# Comparing nanobody variants against a staphylococcal transcription regulator

A tyrosine on a helix, with loops nearby, marks the site where this nanobody is modelled to meet its target, a transcription regulator from Staphylococcus. Nothing here is measured; all structures and outcomes are computed predictions.

Target sequence: MKNKVSNYRRYIGLTQNQMANNLKISVTAYRNKERGITPFKDSEKVFIKNKLIENGIKDITIDDIFFN

Starting nanobody: QVQLVETGGGLVQPGGSLRLSCTASGFTFGNYYMNWVRQAPGKGLEWLSGIHAGSGAAYYADSVKGRFTISRDNAKNTLYLQMNSLQPDDTAVYFCAKQVVRVSGGIPRIIFDIWGQGTQVTVSS

Predicted starting complex, target first:
Amino acid sequence: MKNKVSNYRRYIGLTQNQMANNLKISVTAYRNKERGITPFKDSEKVFIKNKLIENGIKDITIDDIFFN
Amino acid sequence: QVQLVETGGGLVQPGGSLRLSCTASGFTFGNYYMNWVRQAPGKGLEWLSGIHAGSGAAYYADSVKGRFTISRDNAKNTLYLQMNSLQPDDTAVYFCAKQVVRVSGGIPRIIFDIWGQGTQVTVSS
């Protein structure tokens, strides 16, 4: 998996279904993005970063999540 | 103002029980992983237990597993530690601590950024 979304999502306690609902996509579509099969849109990356910061993951950047 | 306040410490006989409380203010308590840590006289800090914000999943150090139970009530902004079967070596100041993850250069580190003042627990006959 090329991104760290799954690890951070699990840390803040959100299920894949909850994340998919927040992004207004299906759970299947979300899983494909989390697995790196399809890319997250720029708006989805910003939402995920902001959600992580709200839940106690400080100073994290989009690069930290999606490109490291 | 961000604050954690521990209560419920005291003197107890070996084999006894205490319930500690930690009341939080000034932040959204339900968003944060919370921890209990103790410091025995003349010793360093010992992590005891942590509890996940969302799932409520609890984790314990081997030294307290089976005797201590961490819980939280997010509606009351309160963290709890139920301590059973207390022994003299459980004597310590007990702190609650707020957990964050700080990412620097892509590397996540767990940090306890806010601590309470601590509450003294003394186990003695």

Numbering is sequential along each chain rather than following an antibody scheme. All edits are in the binder, and each candidate is compared with the parent, the best design so far.

## 1. V103T and G105I

In CDR3, V103 packs against target I60 and D64 and makes a backbone hydrogen bond with K58; G105 has no steady contact. Would dropping V103T with G105I mean missing a better binder?

No, predicted binding falls sharply, and the parent stays. No reliable pose emerges. A hydroxyl may suit target I60 poorly, or isoleucine may restrict a turn that needs glycine.

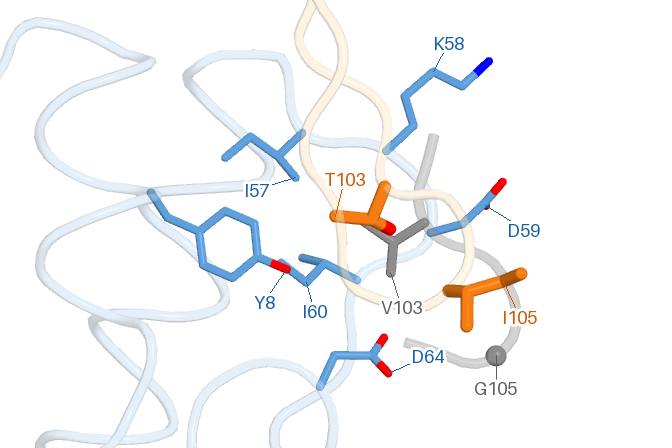
V103T and G105I near target K58, I60 and D64, with old side chains gray, new ones orange and target residues blue. The close-ups each come from a single predicted structure, whose polar contacts are dashed; the text follows the consensus of the predictions, so the two can differ.

## 2. V100Y and V103R

V100, also in CDR3, rests against target G56 and K58, and V103 against I60 and D64. Does V100Y with V103R damage binding?

It does: predicted binding suffers badly, and the candidate is set aside. The model cannot place it with confidence. Both replacements are much larger than valine and may keep CDR3 from lying against the target loop.

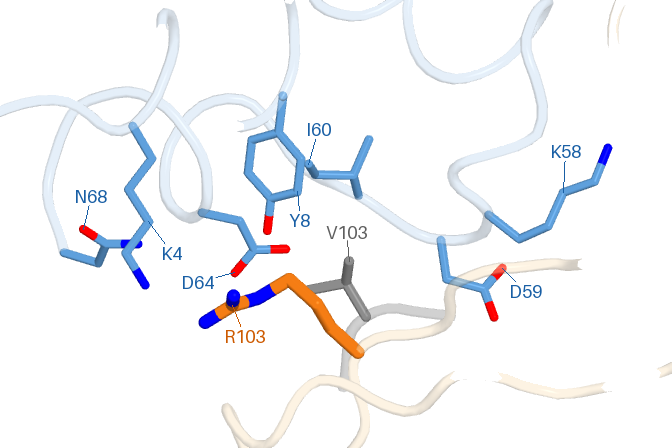
V103R, laid onto the parent's pose, near target D59, I60 and D64.

## 3. Q99F, V100Y and V103Y

CDR3's Q99 hydrogen-bonds to target Y11, while V100 and V103 lie along the loop around target K58. Is Q99F with V100Y and V103Y an upgrade?

No, it is a steep predicted downgrade, with no dependable pose. Phenylalanine cannot make glutamine's hydrogen bond, and the added rings probably crowd a stretch where the backbones meet.

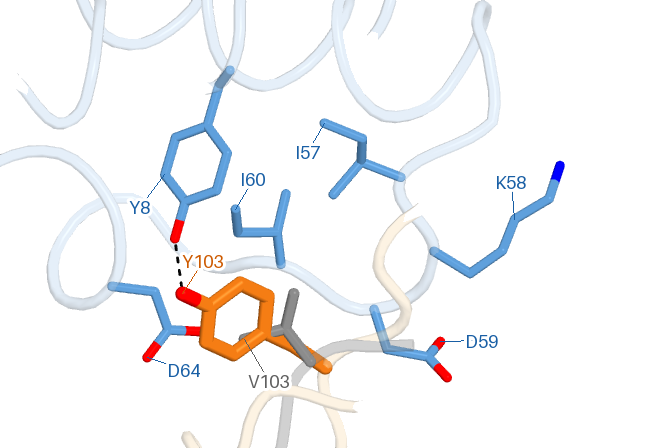
V103Y beside target Y8, I60 and D64.

## 4. G54H and S55N

Neither G54 nor S55, in CDR2, holds a steady target contact. Should we worry that G54H with S55N might wreck binding?

No, binding is predicted to improve, and this candidate becomes the parent. H54 packs against target G13 and L14 and hydrogen-bonds to target N55, while the binder's own N55 grazes G13. Histidine plausibly supplies a flat ring and a polar partner where glycine offers neither, though the edits are not tested apart.

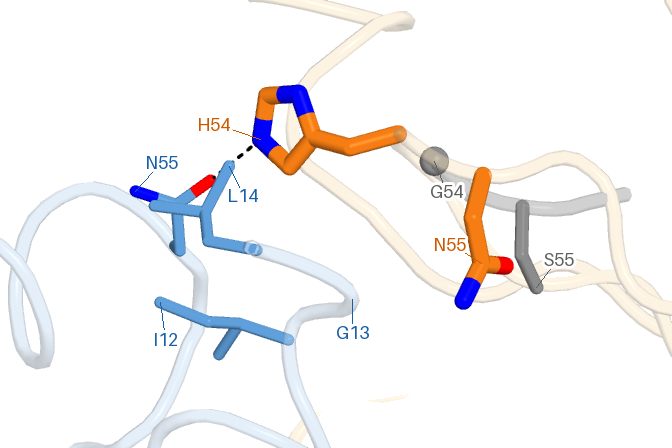
G54H and S55N beside target G13, L14 and N55.

## 5. N55Y and V103E

Binder N55 only brushes target G13, whereas V103 sits against I60 and D64. Would skipping N55Y with V103E cost us a better binder?

No, computed binding declines steeply. The pose is too uncertain to read, but a glutamate between the target's hydrophobic I60 and acidic D64 is a likely mismatch. The tyrosine may contribute too.

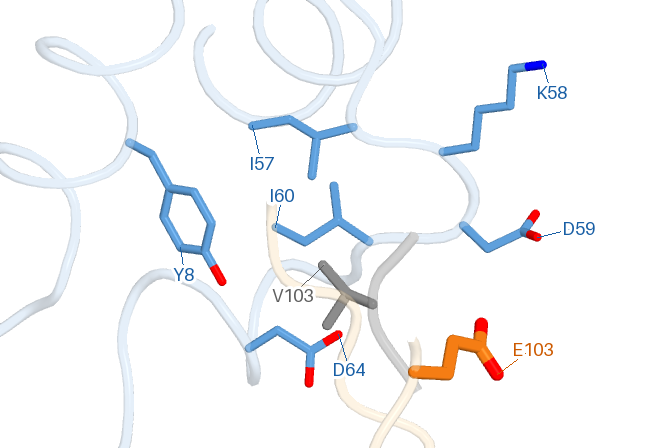
V103E near target D59, I60 and D64.

## 6. H54N and N55S

H54 touches target G13, L14 and N55, and binder N55 skims G13. Does H54N with N55S harm binding?

It does: predicted binding weakens, so the parent stays. N54 keeps histidine's partners and adds a hydrogen bond to the backbone of target I12, while S55 packs against G13. These contacts do not explain the decline, and they show that an added hydrogen bond need not improve a design.

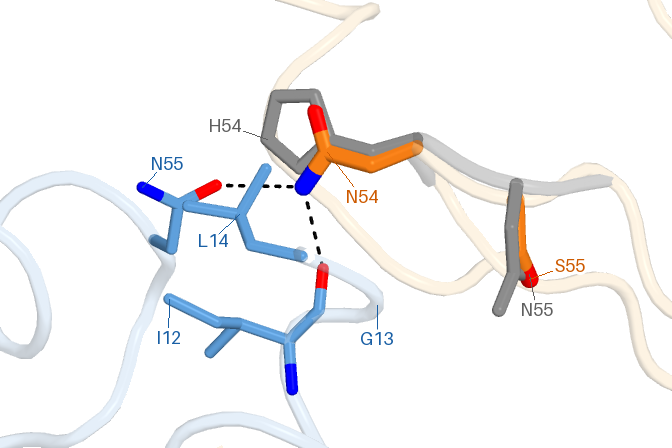
H54N and N55S beside target I12, G13, L14 and N55.

## 7. N31M, V103P and G106N

CDR1's N31 hydrogen-bonds to the backbone of target E54 and touches target N55. V103 pairs with the backbone of target K58, and G106 grazes K4 and D64. Is N31M with V103P and G106N a step up?

No, it is a large predicted step down, and no trustworthy pose results. Proline lacks the amide hydrogen used in backbone pairing, which makes it a suspect, although methionine also gives up a polar side chain.

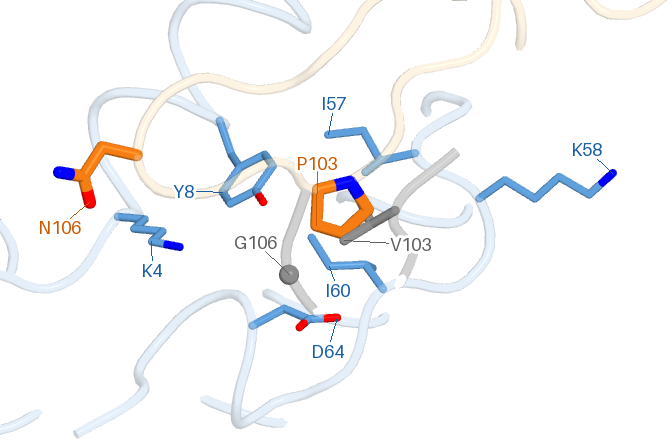
V103P and G106N near target K4, K58, I60 and D64.

## 8. V100T and V103T

V100 lies against target G56 and K58, and V103 against I60 and D64. Is there reason to fear V100T with V103T?

Yes, binding is predicted to worsen greatly. T100 only skims target Y11 and G56. T103 keeps its backbone pairing with target K58 and adds a hydrogen bond there, but loses the packing on I60 and D64. The backbone of binder G106 also gains a bond to D64. Threonine is nearly valine's shape, so the result suggests that polar bonds cannot replace nonpolar packing at one or both positions.

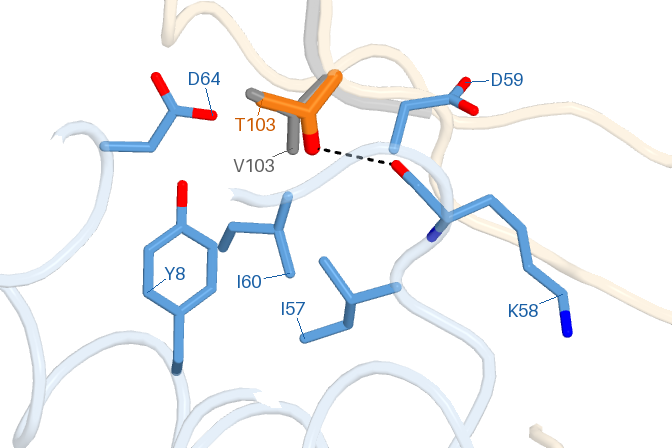
V103T beside target K58, I60 and D64.

## 9. N55F and V103I

Binder N55 lightly touches target G13, and V103 meets I60 and D64. Would leaving out N55F with V103I mean overlooking a better binder?

No, expected binding drops a long way. F55 packs against target G13, while I103 keeps the K58 backbone bond and touches I57 and I60, losing D64. The contacts hardly explain so large a fall. Isoleucine may overfill a tight space, or phenylalanine may suit CDR2 poorly.

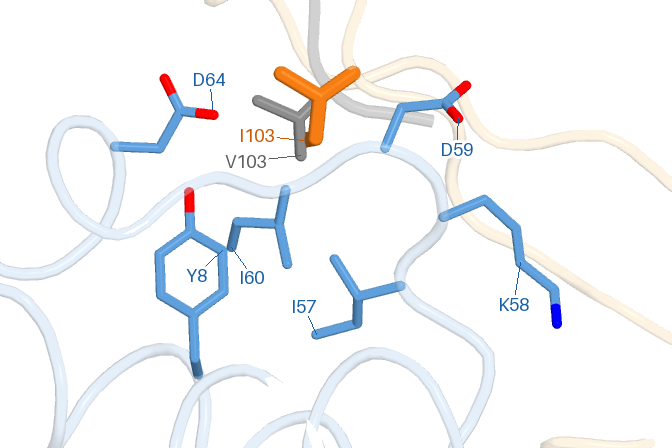
V103I beside target I57, I60 and D64.

## 10. V100Y, R102E and V103E

CDR3's R102 packs against target K58 and forms a salt bridge with D59, while V100 and V103 touch the same loop. Does combining V100Y, R102E and V103E hurt binding?

It does, severely, in the prediction, and the model settles on no clear pose. The glutamates would remove the salt bridge and bring negative charge near target D59 and D64, so repulsion may compound the loss of the valines.

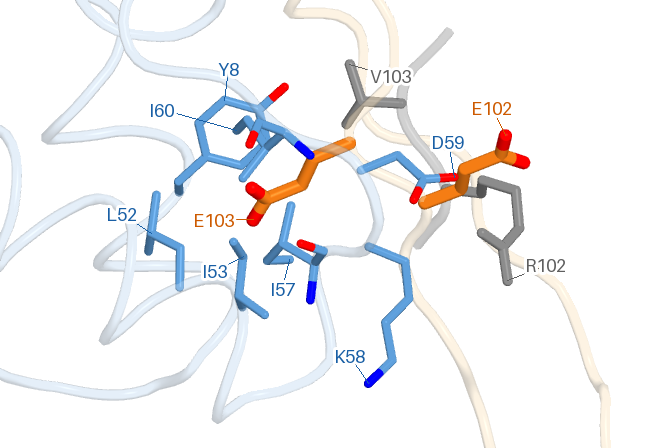
R102E and V103E, laid onto the parent's pose, near target K58, D59 and I60.

## 11. V100Y and P108V

V100 contacts target G56 and K58; P108, farther along CDR3, just reaches target Y8. Is V100Y with P108V an upgrade over the parent?

No, it is a major predicted downgrade. Like every earlier candidate carrying V100Y, it lacks a reliable pose, this time with V103 intact. That points to excess bulk at position 100, although losing proline could also reshape the loop.

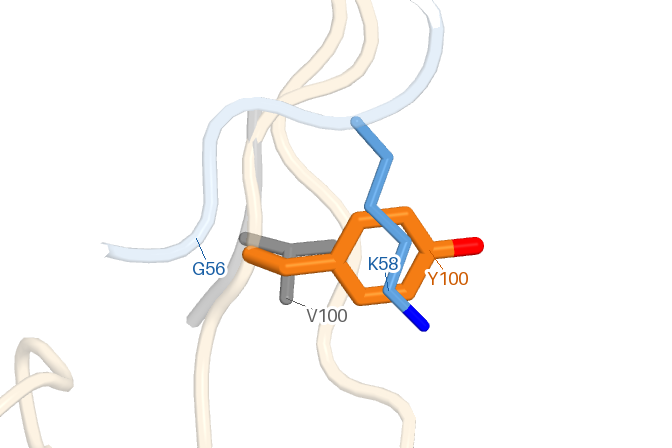
V100Y beside target G56 and K58.

## 12. H52N, N55T and S104T

In CDR2, H52 packs against target Y11 and hydrogen-bonds to its backbone, and binder N55 grazes G13. CDR3's S104 has no lasting contact. Should H52N with N55T and S104T worry us?

No, predicted binding improves, and all three edits pass into the new parent. N52 keeps the backbone bond without the packing, T55 settles against target G13, and T104 still has no steady partner. Compact side chains may let CDR2 fit more closely, but no edit can be credited alone.

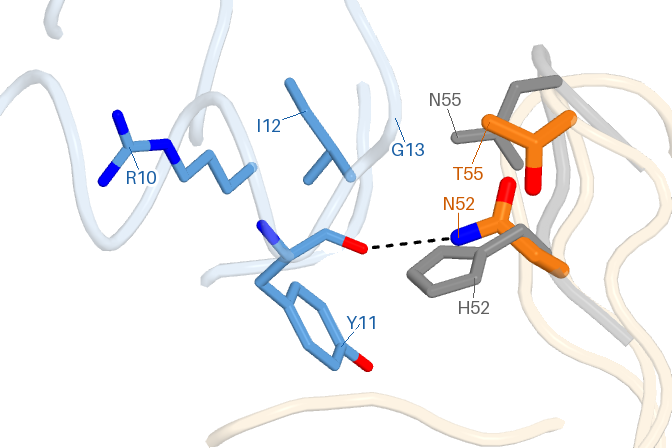
H52N and N55T beside target Y11, I12 and G13.

## 13. Y33W and R102W

CDR1's Y33 makes glancing contact with target Y11, and R102 touches K58 and pairs with the charge of D59. Would discarding Y33W with R102W sacrifice a better binder?

No, predicted binding is about the same, so the parent stays. W33 packs against target Y11 and hydrogen-bonds to its backbone; W102 lies against K58 and D59 without a salt bridge. Gains and losses may cancel, and the salt bridge appears dispensable in this combination.

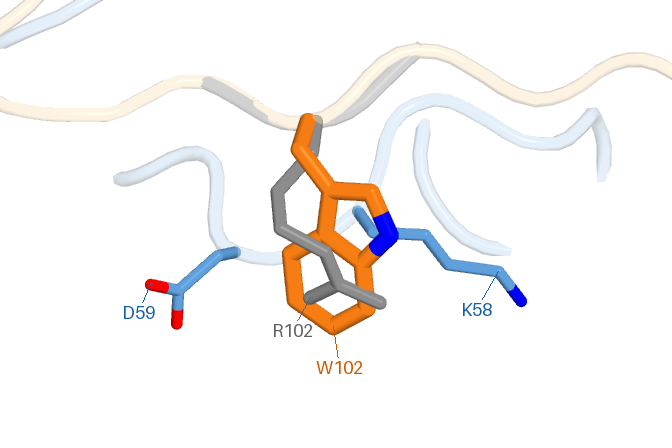
R102W beside target K58 and D59.

## 14. N31L and V101D

N31 bonds to the backbone of target E54. CDR3's V101 packs against target Y11 and I57 and pairs its backbone with G56 and K58. Does N31L with V101D damage binding?

It does: computed binding suffers heavily, and the pose becomes uncertain. Burying aspartate against an aromatic ring and an isoleucine is probably costly, and leucine cannot reproduce asparagine's side-chain hydrogen bonding.

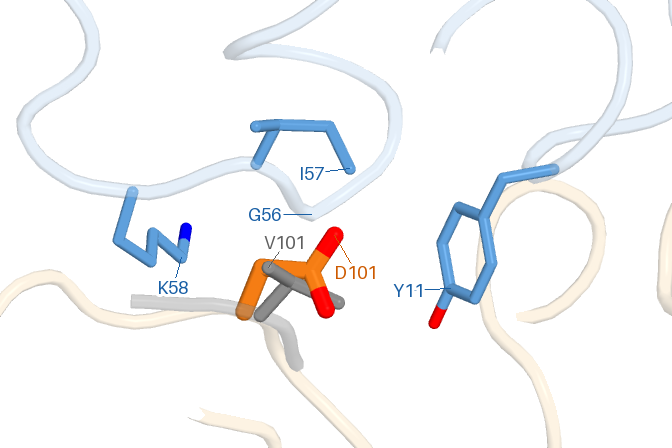
V101D, laid onto the parent's pose, near target Y11, G56, I57 and K58.

## 15. Y32F and A53G

CDR1's Y32 rests on target G56, while CDR2's A53 has no steady contact. Is Y32F with A53G an upgrade?

Yes, it is a predicted upgrade and becomes the parent. F32 packs against target N55 as well as G56, and G53 has no steady partner. Nearby, binder Y33 and N52 gain hydrogen bonds to the backbones of target Y11 and I12, respectively. Removing the hydroxyl may let the ring sit closer, or glycine may let CDR2 adjust.

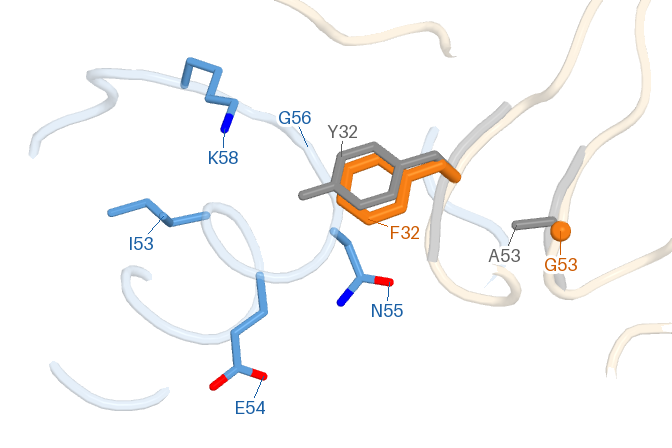
Y32F and A53G with target E54, N55 and G56.

## 16. F32E and D113Q

F32 covers target N55 and G56, and CDR3's D113 brushes target K58. Should we fear that F32E with D113Q spoils binding?

Yes, binding is predicted to be far weaker, with no convincing pose. Glutamate likely substitutes poorly for a flat nonpolar ring, and neutralizing D113 may remove some attraction to target K58.

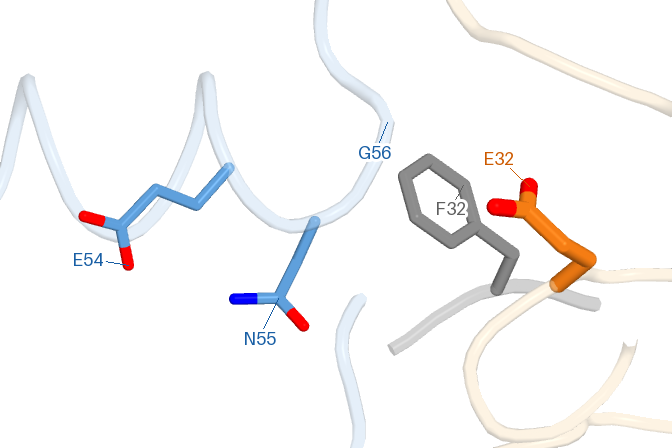
F32E beside target E54, N55 and G56.

## 17. N52D and H54G

N52 hydrogen-bonds to the backbone of target Y11 and I12, and H54 meets target G13, L14 and N55. Would dropping N52D with H54G mean missing an improvement?

No, predicted binding plunges, and the binder cannot be placed reliably. Aspartate lacks asparagine's hydrogen-bond donor and glycine removes the ring, so either edit could loosen CDR2's hold.

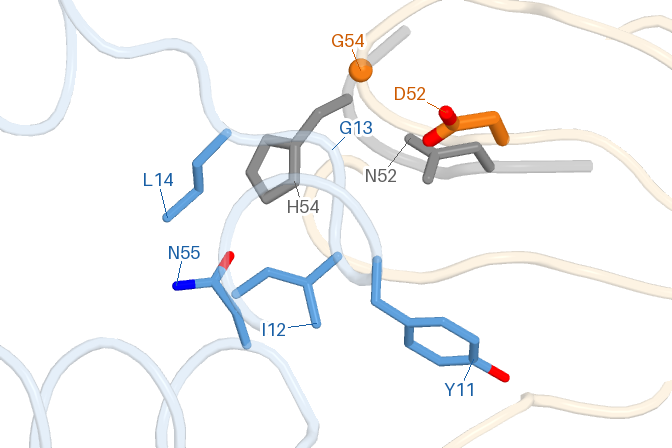
N52D and H54G near target Y11, I12, G13, L14 and N55.

## 18. Y33L and Q99L

Y33 packs against target Y11 and bonds to its backbone, and Q99 also hydrogen-bonds to Y11. Does Y33L with Q99L impair binding?

It does, by a wide predicted margin, so the parent stays. L33 loses steady contact and L99 merely grazes Y11. Binder R102 also replaces K98 as the like charge near target K58. The likeliest cause is that the leucines leave Y11 without these polar partners and its aromatic neighbour.

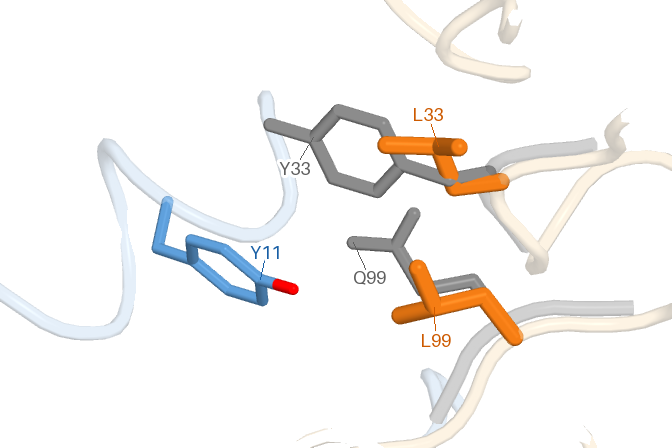
Y33L and Q99L around target Y11.

## The best design and what this target wants

Candidate 15 ranks highest, far above the start, and its predicted interface is confident. It differs from the start by Y32F, H52N, A53G, G54H, S55T and S104T.

Final sequence: QVQLVETGGGLVQPGGSLRLSCTASGFTFGNFYMNWVRQAPGKGLEWLSGINGHTGAAYYADSVKGRFTISRDNAKNTLYLQMNSLQPDDTAVYFCAKQVVRVTGGIPRIIFDIWGQGTQVTVSS

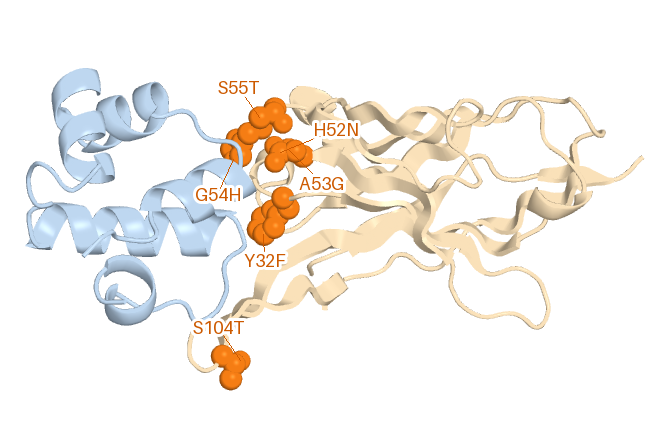
The whole final complex, with the target pale blue, the binder pale orange and side chains that differ from the start as orange spheres.

The predictions favor a CDR3 that pairs its backbone with target G56 and K58 and carries small, nonpolar side chains: V100 against G56 and K58, V101 against Y11 and I57, and V103 against I60 and D64. Every candidate replacing one of these valines fares far worse, even with threonine or isoleucine, although none changes just one residue. Binder position 102 seems more tolerant, accepting tryptophan alongside Y33W.

Around target Y11, the predictions favor an aromatic residue at binder position 33 and neutral hydrogen-bonding partners such as Q99 and N52. They also favor H54 and a compact T55 over the target's G13 loop, F32 against target N55 and G56, and a polar N31 beside the backbone of target E54.

The combinations that fare poorly suggest avoiding bulk, polarity or proline in place of the three valines, acidic residues at binder positions 32 and 52, and aliphatic replacements that strip the hydrogen bonds from target Y11.